A nanobody against a bacterial peptidyl-prolyl isomerase

The target is a bacterial peptidyl-prolyl cis-trans isomerase, an enzyme that speeds rotation about the peptide bond preceding proline. Its site is an aromatic pocket bordered by glycine-rich loops.

Target sequence: MTDSADQYSTLPSGIRYRDEVVGEGESPRPGQWVTVHYTGWLDDQGKPGRKFDSSRDRGDPFQFMIGMGQVISGWDIGVSTMKVGGRRILVLPPEHGYGARGAGGVIPPNATLIFDVELLGLG

Starting nanobody sequence: EVQLVESGGGLVKPGGSLRLSCAASGFTFSSYNMAWFRQAPGKEREFVSAIWSSGSTDYADSVKGRFTISRDNAKNSLYLQMNSLRAEDTAVYYCAAARSGPIVNDNPRGFDYWGQGTLVTVSS

Here is the predicted structure of the unmutated complex.
């Protein structure tokens, strides 16, 4: 039996992902509005650590224009291959998150981030 | 309709202080991350400071220790206290708003709403 680490795919960028649900709808195209629910954690030895953000806690899905740099690059890359109805775990190295700078005391410098992303809709 | 209206800009001598304000309306202010950006003539708009809906703050290296960002959620207002001003701080200062999310907080592309700007001139 393989552990959960063997269930992750690794993109050339170093972004890792695991689909909890593979969606049946279309994938986003660059410049398209996408609607997601997500939860984000700091990495803790490969598992979700401290939660730093969640659209589910707000009860309000998050929308962004994909491929345009509105969001951290790990999302522009990692969400681009999802299909509507999908749910994906993303593991983002710091260079595809908030890098050496971090984010306002919420994300420390050089943090690896874990996201649970559900792609709710396009356009 | 979302509106962000900056005020408090003006002419000030090097070493002086100014306090900028941004009055916000048309959205739930307490749920938004807020930021100040600035643009000097002939330059790209650059990040100055951000304050998350949580109250956590971040600053560009060039202003850290001299500028203080704050917010008053009861008054739907964002502030920037600028101390020890230098000639290179001369710019139009913009208030910006973004919903919480994994936005690029130091890049204008991460912000959906913008004010008209207020001019700060630091000159002898």
């Amino acid at each position: 039996m393989t552990d959960s680490a063997d269930q992750y795919s690794t993109l050339p960028s170093g972004i890792r992902y695991r689909d909890e649900v593979v969606g049946e709808g279309e994938s986003p195209r660059p410049g398209q509005w996408v609607t997601v629910h997500y939860t984000g954690w700091l990495d803790d030895q490969g598992k979700p650590g401290r939660k730093f953000d969640s659209s589910r806690d707000r009860g309000d899905p998050f929308q962004f224009m994909i491929g345009m740099g509105q969001v951290i690059s790990g999302w522009d890359i990692g969400v681009s291959t999802m299909k509507v109805g999908g749910r994906r775990i993303l593991v983002l190295p710091p260079e595809h998150g908030y890098g050496a700078r971090g984010a306002g005391g919420v994300i420390p410098p050089n943090a690896t981030l874990i996201f649970d992303v559900e792609l709710l809709g396009l356009g | 309709e979302v509106q962000l209206v900056e005020s408090g800009g003006g002419l000030v001598k090097p070493g002086g202080s100014l306090r900028l304000s941004c009055a916000a309306s048309g959205f739930t202010f307490s749920s938004y991350n807020m930021a100040w950006f600035r643009q000097a003539p002939g330059k790209e708009r650059e990040f100055v400071s951000a304050i998350w809906s949580s109250g956590s703050t971040d600053y560009a290296d060039s202003v850290k220790g001299r500028f203080t960002i704050s917010r008053d959620n009861a008054k739907n207002s964002l502030y920037l206290q600028m101390n020890s001003l230098r000639a290179e701080d001369t710019a139009v200062y913009y208030c910006a708003a973004a919903r919480s999310g994994p936005i690029v907080n130091d890049n204008p592309r991460g912000f959906d709403y913008w004010g008209q700007g207020t001019l700060v001139t630091v000159s002898s």

Numbering runs sequentially along each chain, without an antibody scheme. All structures and binding outcomes here are computational estimates, and none has been measured.

At the start, the binder's CDR3 sets P102 among target Y38, F62, I72, W75 and F115, while the backbone of binder residues 102 to 104 hydrogen-bonds to target I72, Y98 and Q70. CDR2 lies against the target's R101 to G104 loop. Each design is made from, and compared with, the best so far, called the parent.

Design 1 makes S56V, T57R and S100A, and scores below the parent. Valine reaches target V106 but gives up the serine's hydrogen bond to the target G104 backbone. The alanine loses the bond and packing with target R58, and binder position 57 stays peripheral. Binder F47 also leaves target R101, so several losses could contribute.

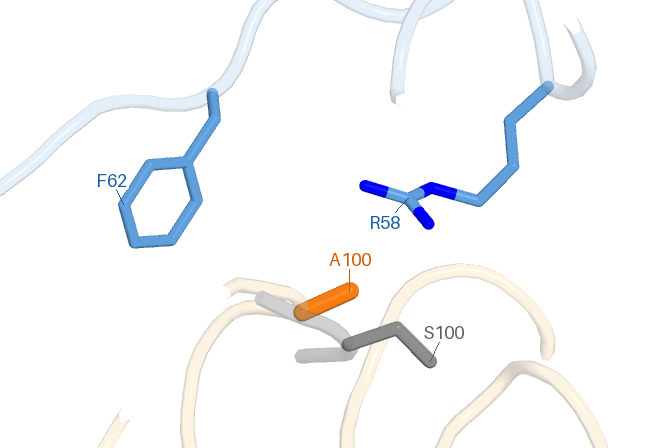
S100A near target R58 and F62, with the old side chain gray, the new one orange and target residues blue. Only one of the repeated predictions is pictured each time, with dashes for its possible hydrogen bonds; a bond that most other predictions lack is treated as absent in the text.

With T57S, S100G and I103V, design 2 is predicted to bind more weakly. Valine keeps the backbone bond to target Y98, but glycine only grazes target R58, and the binder's S56 bond and F47 packing disappear again. New bonds to target Y38 and G69 apparently do not compensate.

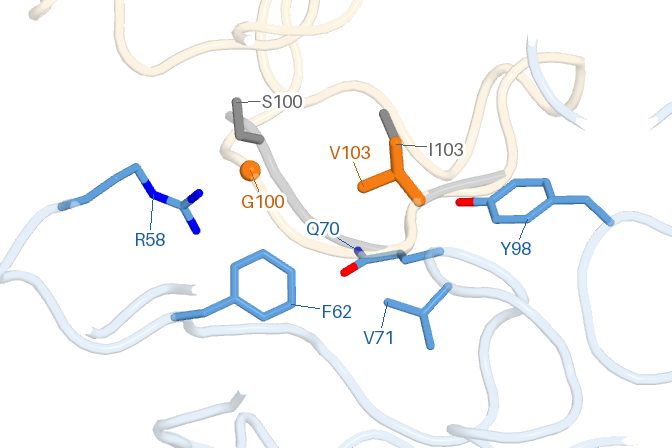
I103V and S100G with target R58, F62, Q70, V71 and Y98.

Design 3 combines G101R and V104S, and predicted affinity decreases sharply. No reliable pose emerges. The parent's glycine lies close to target Y38, D53, F62 and Y98, where arginine may not fit, though replacing the valine against target V71 could also matter.

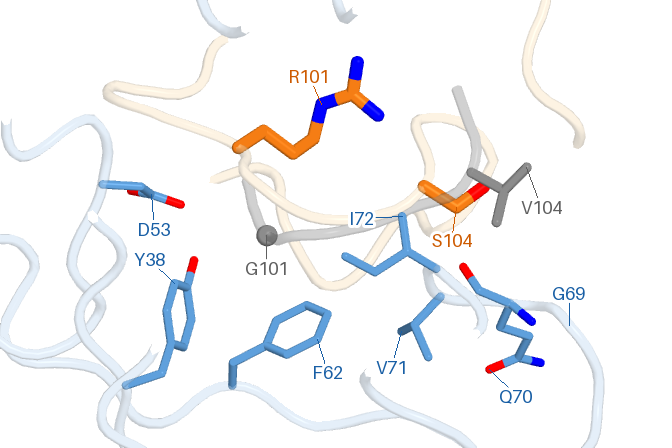
G101R and V104S with target Y38, D53, F62, Q70 and V71.

Design 4, with W52F and V104N, scores above the parent and replaces it. Phenylalanine rests on target A103 and G104 as tryptophan did, and asparagine keeps the backbone bond to target Q70 and the contact with V71. These unchanged contacts do not explain the gain. It may be indirect, since binder I103 now meets target F62 and binder N107 bonds to the target G69 backbone.

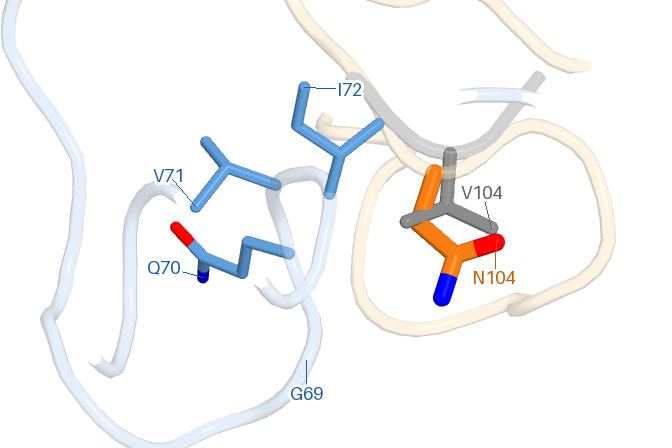
V104N beside target G69, Q70, V71 and I72.

R99M and N107S, in design 5, are together predicted to be very harmful. The parent's arginine lies on target F62 and bonds to the Q63 backbone, while its N107 bonds to target G69. Neither replacement holds a steady contact. Losing both attachments at once may be the cost, even though binder N104 picks up a bond to target G69.

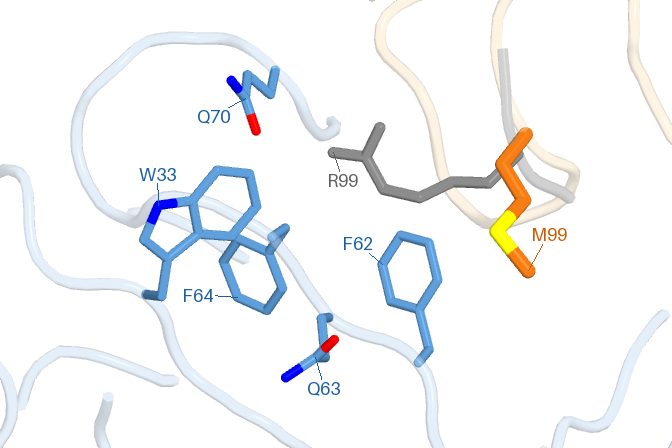
R99M with target W33, F62, Q63, F64 and Q70.

Design 6 brings D58E, N105Y and D106T, and predicted affinity increases. The longer glutamate keeps a bond to the target G104 backbone and shifts its packing from target A103 to R101. Where asparagine had no steady partner, tyrosine lies against target Y98, R101 and A103 and bonds to the G102 backbone. Threonine gives up a salt bridge to target R101, but the added packing plausibly outweighs that. All three changes carry forward.

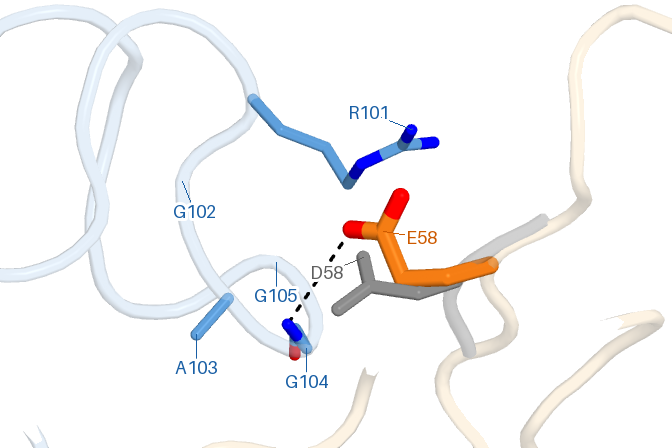
D58E beside the target loop from R101 to G105.

Adding S54D and S100Q gives design 7, which is predicted to bind more tightly and becomes the parent. Binder position 54 remains at the fringe. Glutamine packs against target R58, which serine only brushed in design 6, so its reach may help, although the two changes are not separated.

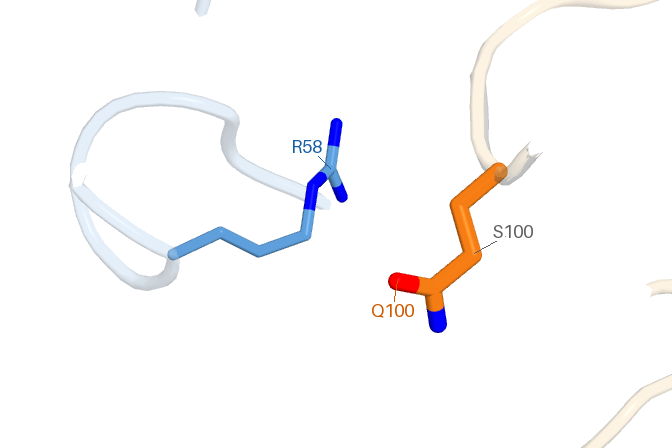
S100Q beside target R58.

Design 8 tries R99Q and Q100A and scores below the parent. Glutamine loses the arginine's packing on target F62 and its bonds to target Q63 and Q70. Alanine still touches target R58, but has less surface to offer.

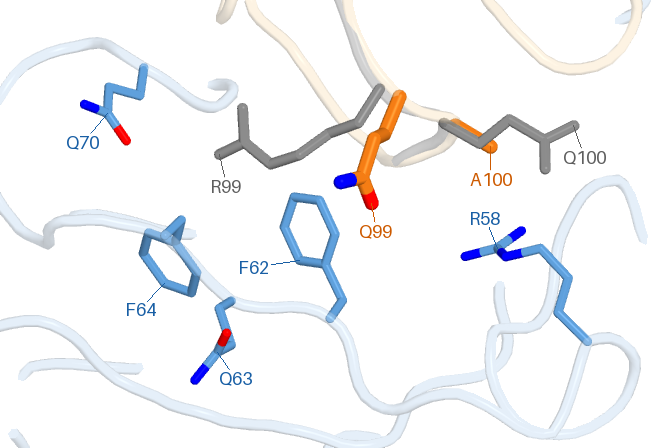
R99Q and Q100A with target R58, F62, Q63 and Q70.

In design 9, R99Q with F111Y is predicted to be harmless, and the parent stays. The same arginine contacts vanish, and neither ring at binder position 111 steadily touches the target. The arginine therefore seems less important than its contacts suggest.

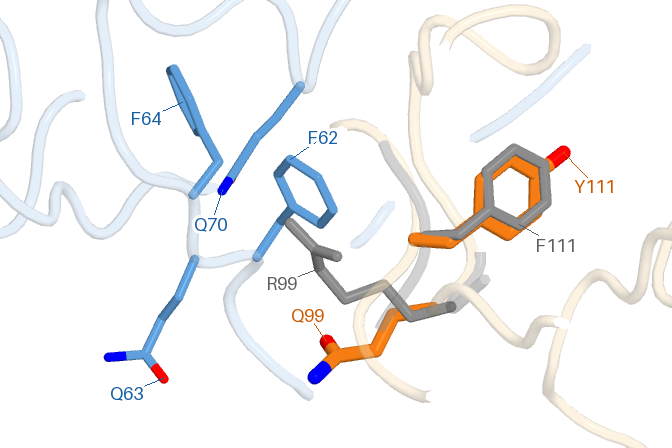
R99Q and F111Y with target F62, Q63, F64 and Q70.

Design 10 joins R99Q, Q100A and F111Y, and is predicted to bind more weakly. Binder Q99 only skims target F62, and alanine again touches target R58. Since only Q100A distinguishes this from design 9, the loss points to that change, perhaps because glutamine covers the target arginine better.

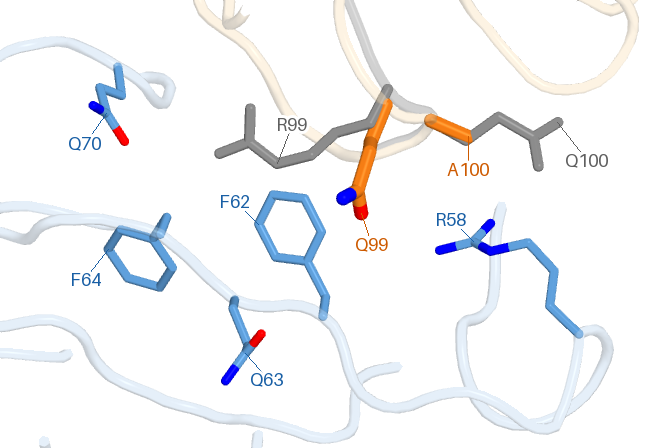
R99Q and Q100A near target R58, F62, Q63 and Q70.

P102M and N104H put design 11 far below the parent, with no dependable pose. Proline's compact ring sat in the aromatic pocket, much as a substrate's might, and flexible methionine may neither fit there nor hold the backbone in shape. The histidine, replacing asparagine beside target Q70 and V71, may share the blame.

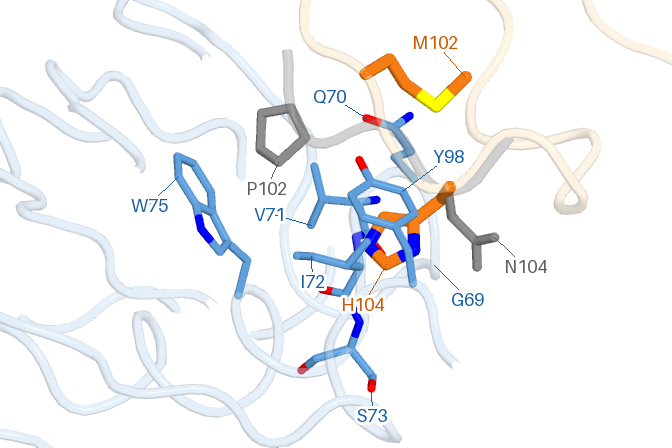
P102M and N104H laid onto the parent's pose, with target Q70, V71, I72, W75 and Y98.

Design 12 carries F52M and E58W, and predicted affinity decreases. Methionine loses the ring's contact with target A103 and G104. Tryptophan takes over that surface but lacks the glutamate's bond to target G104, and binder S56 loses its bond to target G105. Packing alone seems a poor substitute along this exposed backbone.

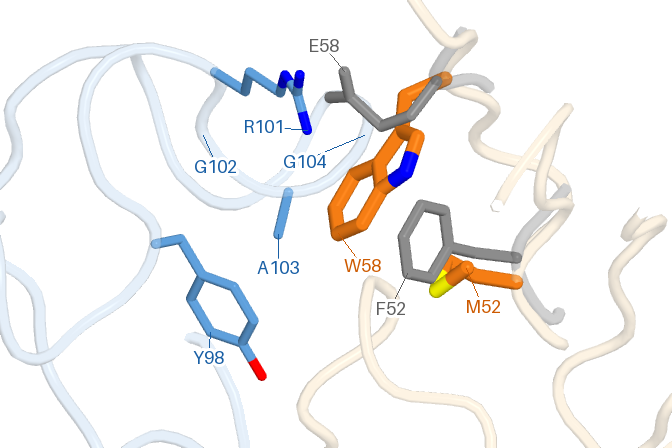
F52M and E58W with target Y98 and R101 to G104.

Design 13, with S56G, R99Q and T106D, scores level with the parent, which is retained. Glycine drops the bond to target G105, aspartate restores the salt bridge to target R101, and glutamine this time holds target F62 and Q63. The bond to target G69 passes from binder N107 to N104. Gains and losses may simply cancel.

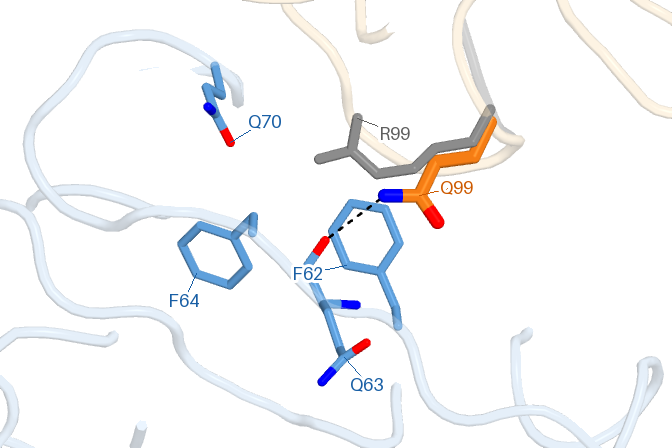
R99Q with target F62, Q63, F64 and Q70.

The pair E58K and G101Q in design 14 is predicted to be very harmful. The binder cannot be placed reliably, as in design 3, which again suggests little room at its G101. However, lysine also puts a positive charge where glutamate lay against target R101, so the cause is not isolated.

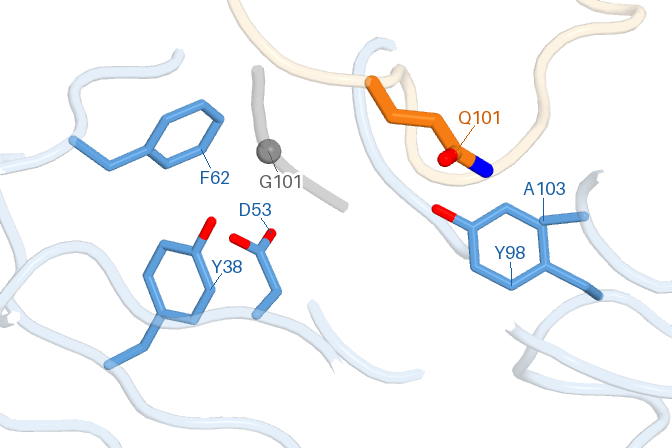
G101Q laid onto the parent's pose, with target Y38, D53, F62, Y98 and A103.

Design 15 makes Q100S, N104V and Y105I, and is predicted to bind much more weakly. Valine preserves the contacts with target Q70 and V71, but serine hardly reaches target R58 and isoleucine loses the tyrosine's packing on target Y98. Binder I103 also loses its bond to Y98, and binder P102 trades target F115 for V71, suggesting that the loop sits differently.

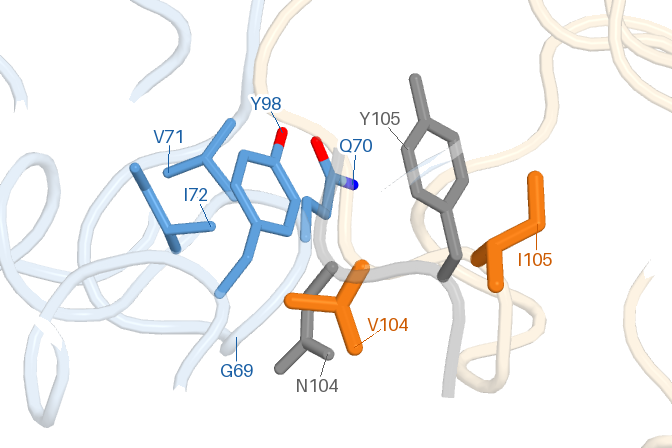
N104V and Y105I with target G69 to I72 and Y98.

With R109Y and G110L, design 16 scores far below the parent. The arginine lay on target M68, and the glycine just beside target G69 and Q70. Leucine might crowd that loop or distort CDR3, but without a trustworthy pose this is conjecture.

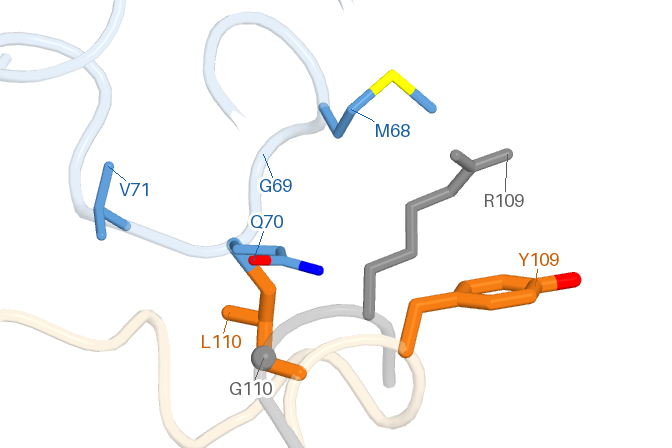
R109Y and G110L with target M68, G69, Q70 and V71.

Design 17 combines F52I, R99Y and G110S, and predicted affinity decreases steeply. Isoleucine keeps target A103 but loses G104, and tyrosine exchanges the arginine's contacts for a bond to target D60. Serine packs against and bonds to target Q70, and binder D61 gains a salt bridge to target R101, so the contacts do not readily explain so large a drop.

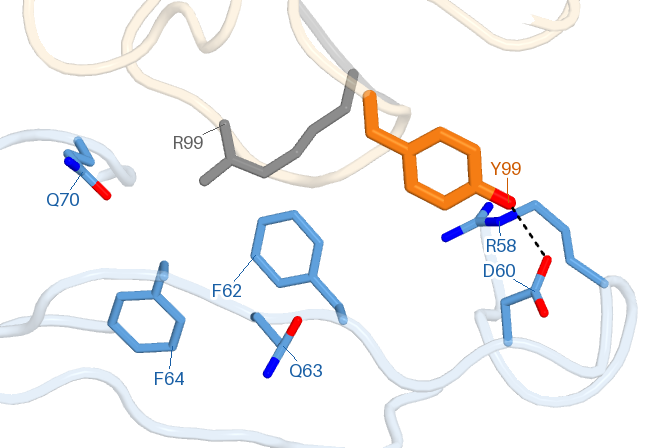
R99Y with target R58, D60, F62, Q63 and Q70.

The best overall is design 7, which carries W52F, S54D, D58E, S100Q, V104N, N105Y and D106T. It scores far above the start, and its interface is predicted with confidence.

Final sequence: EVQLVESGGGLVKPGGSLRLSCAASGFTFSSYNMAWFRQAPGKEREFVSAIFSDGSTEYADSVKGRFTISRDNAKNSLYLQMNSLRAEDTAVYYCAAARQGPINYTNPRGFDYWGQGTLVTVSS

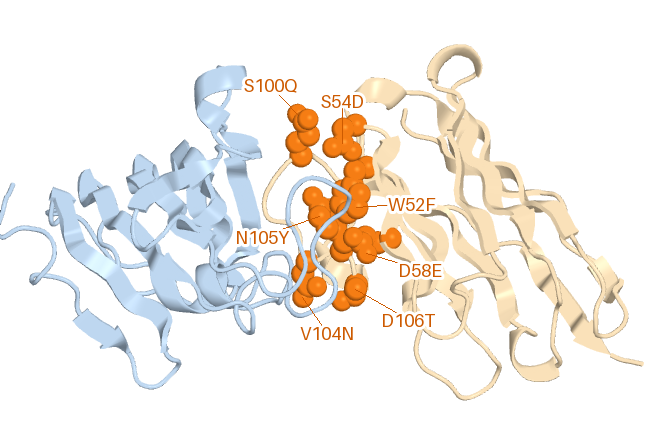
The final complex, with the target pale blue, the binder pale orange and side chains that differ from the start as orange spheres.

The predictions favor a binder with P102 in the aromatic pocket, glycine just before it, and backbone bonds from positions 102 to 104 to target I72, Y98 and Q70. Around that core they favor glutamine at binder position 100 against target R58, tyrosine at 105 against target Y98, an aromatic ring at 52 on target A103 and G104, and glutamate at 58 beside target R101. Binder S56, N107 and R109 add contacts at the rim, whereas binder R99 can give way to glutamine and the salt bridge from position 106 appears optional.

The predictions disfavor shortening binder Q100 to alanine, stripping the contacts of R99 and N107 together, replacing P102, and adding side chains at G101 or G110. Apart from the first, these cautions rest on changes made in combination.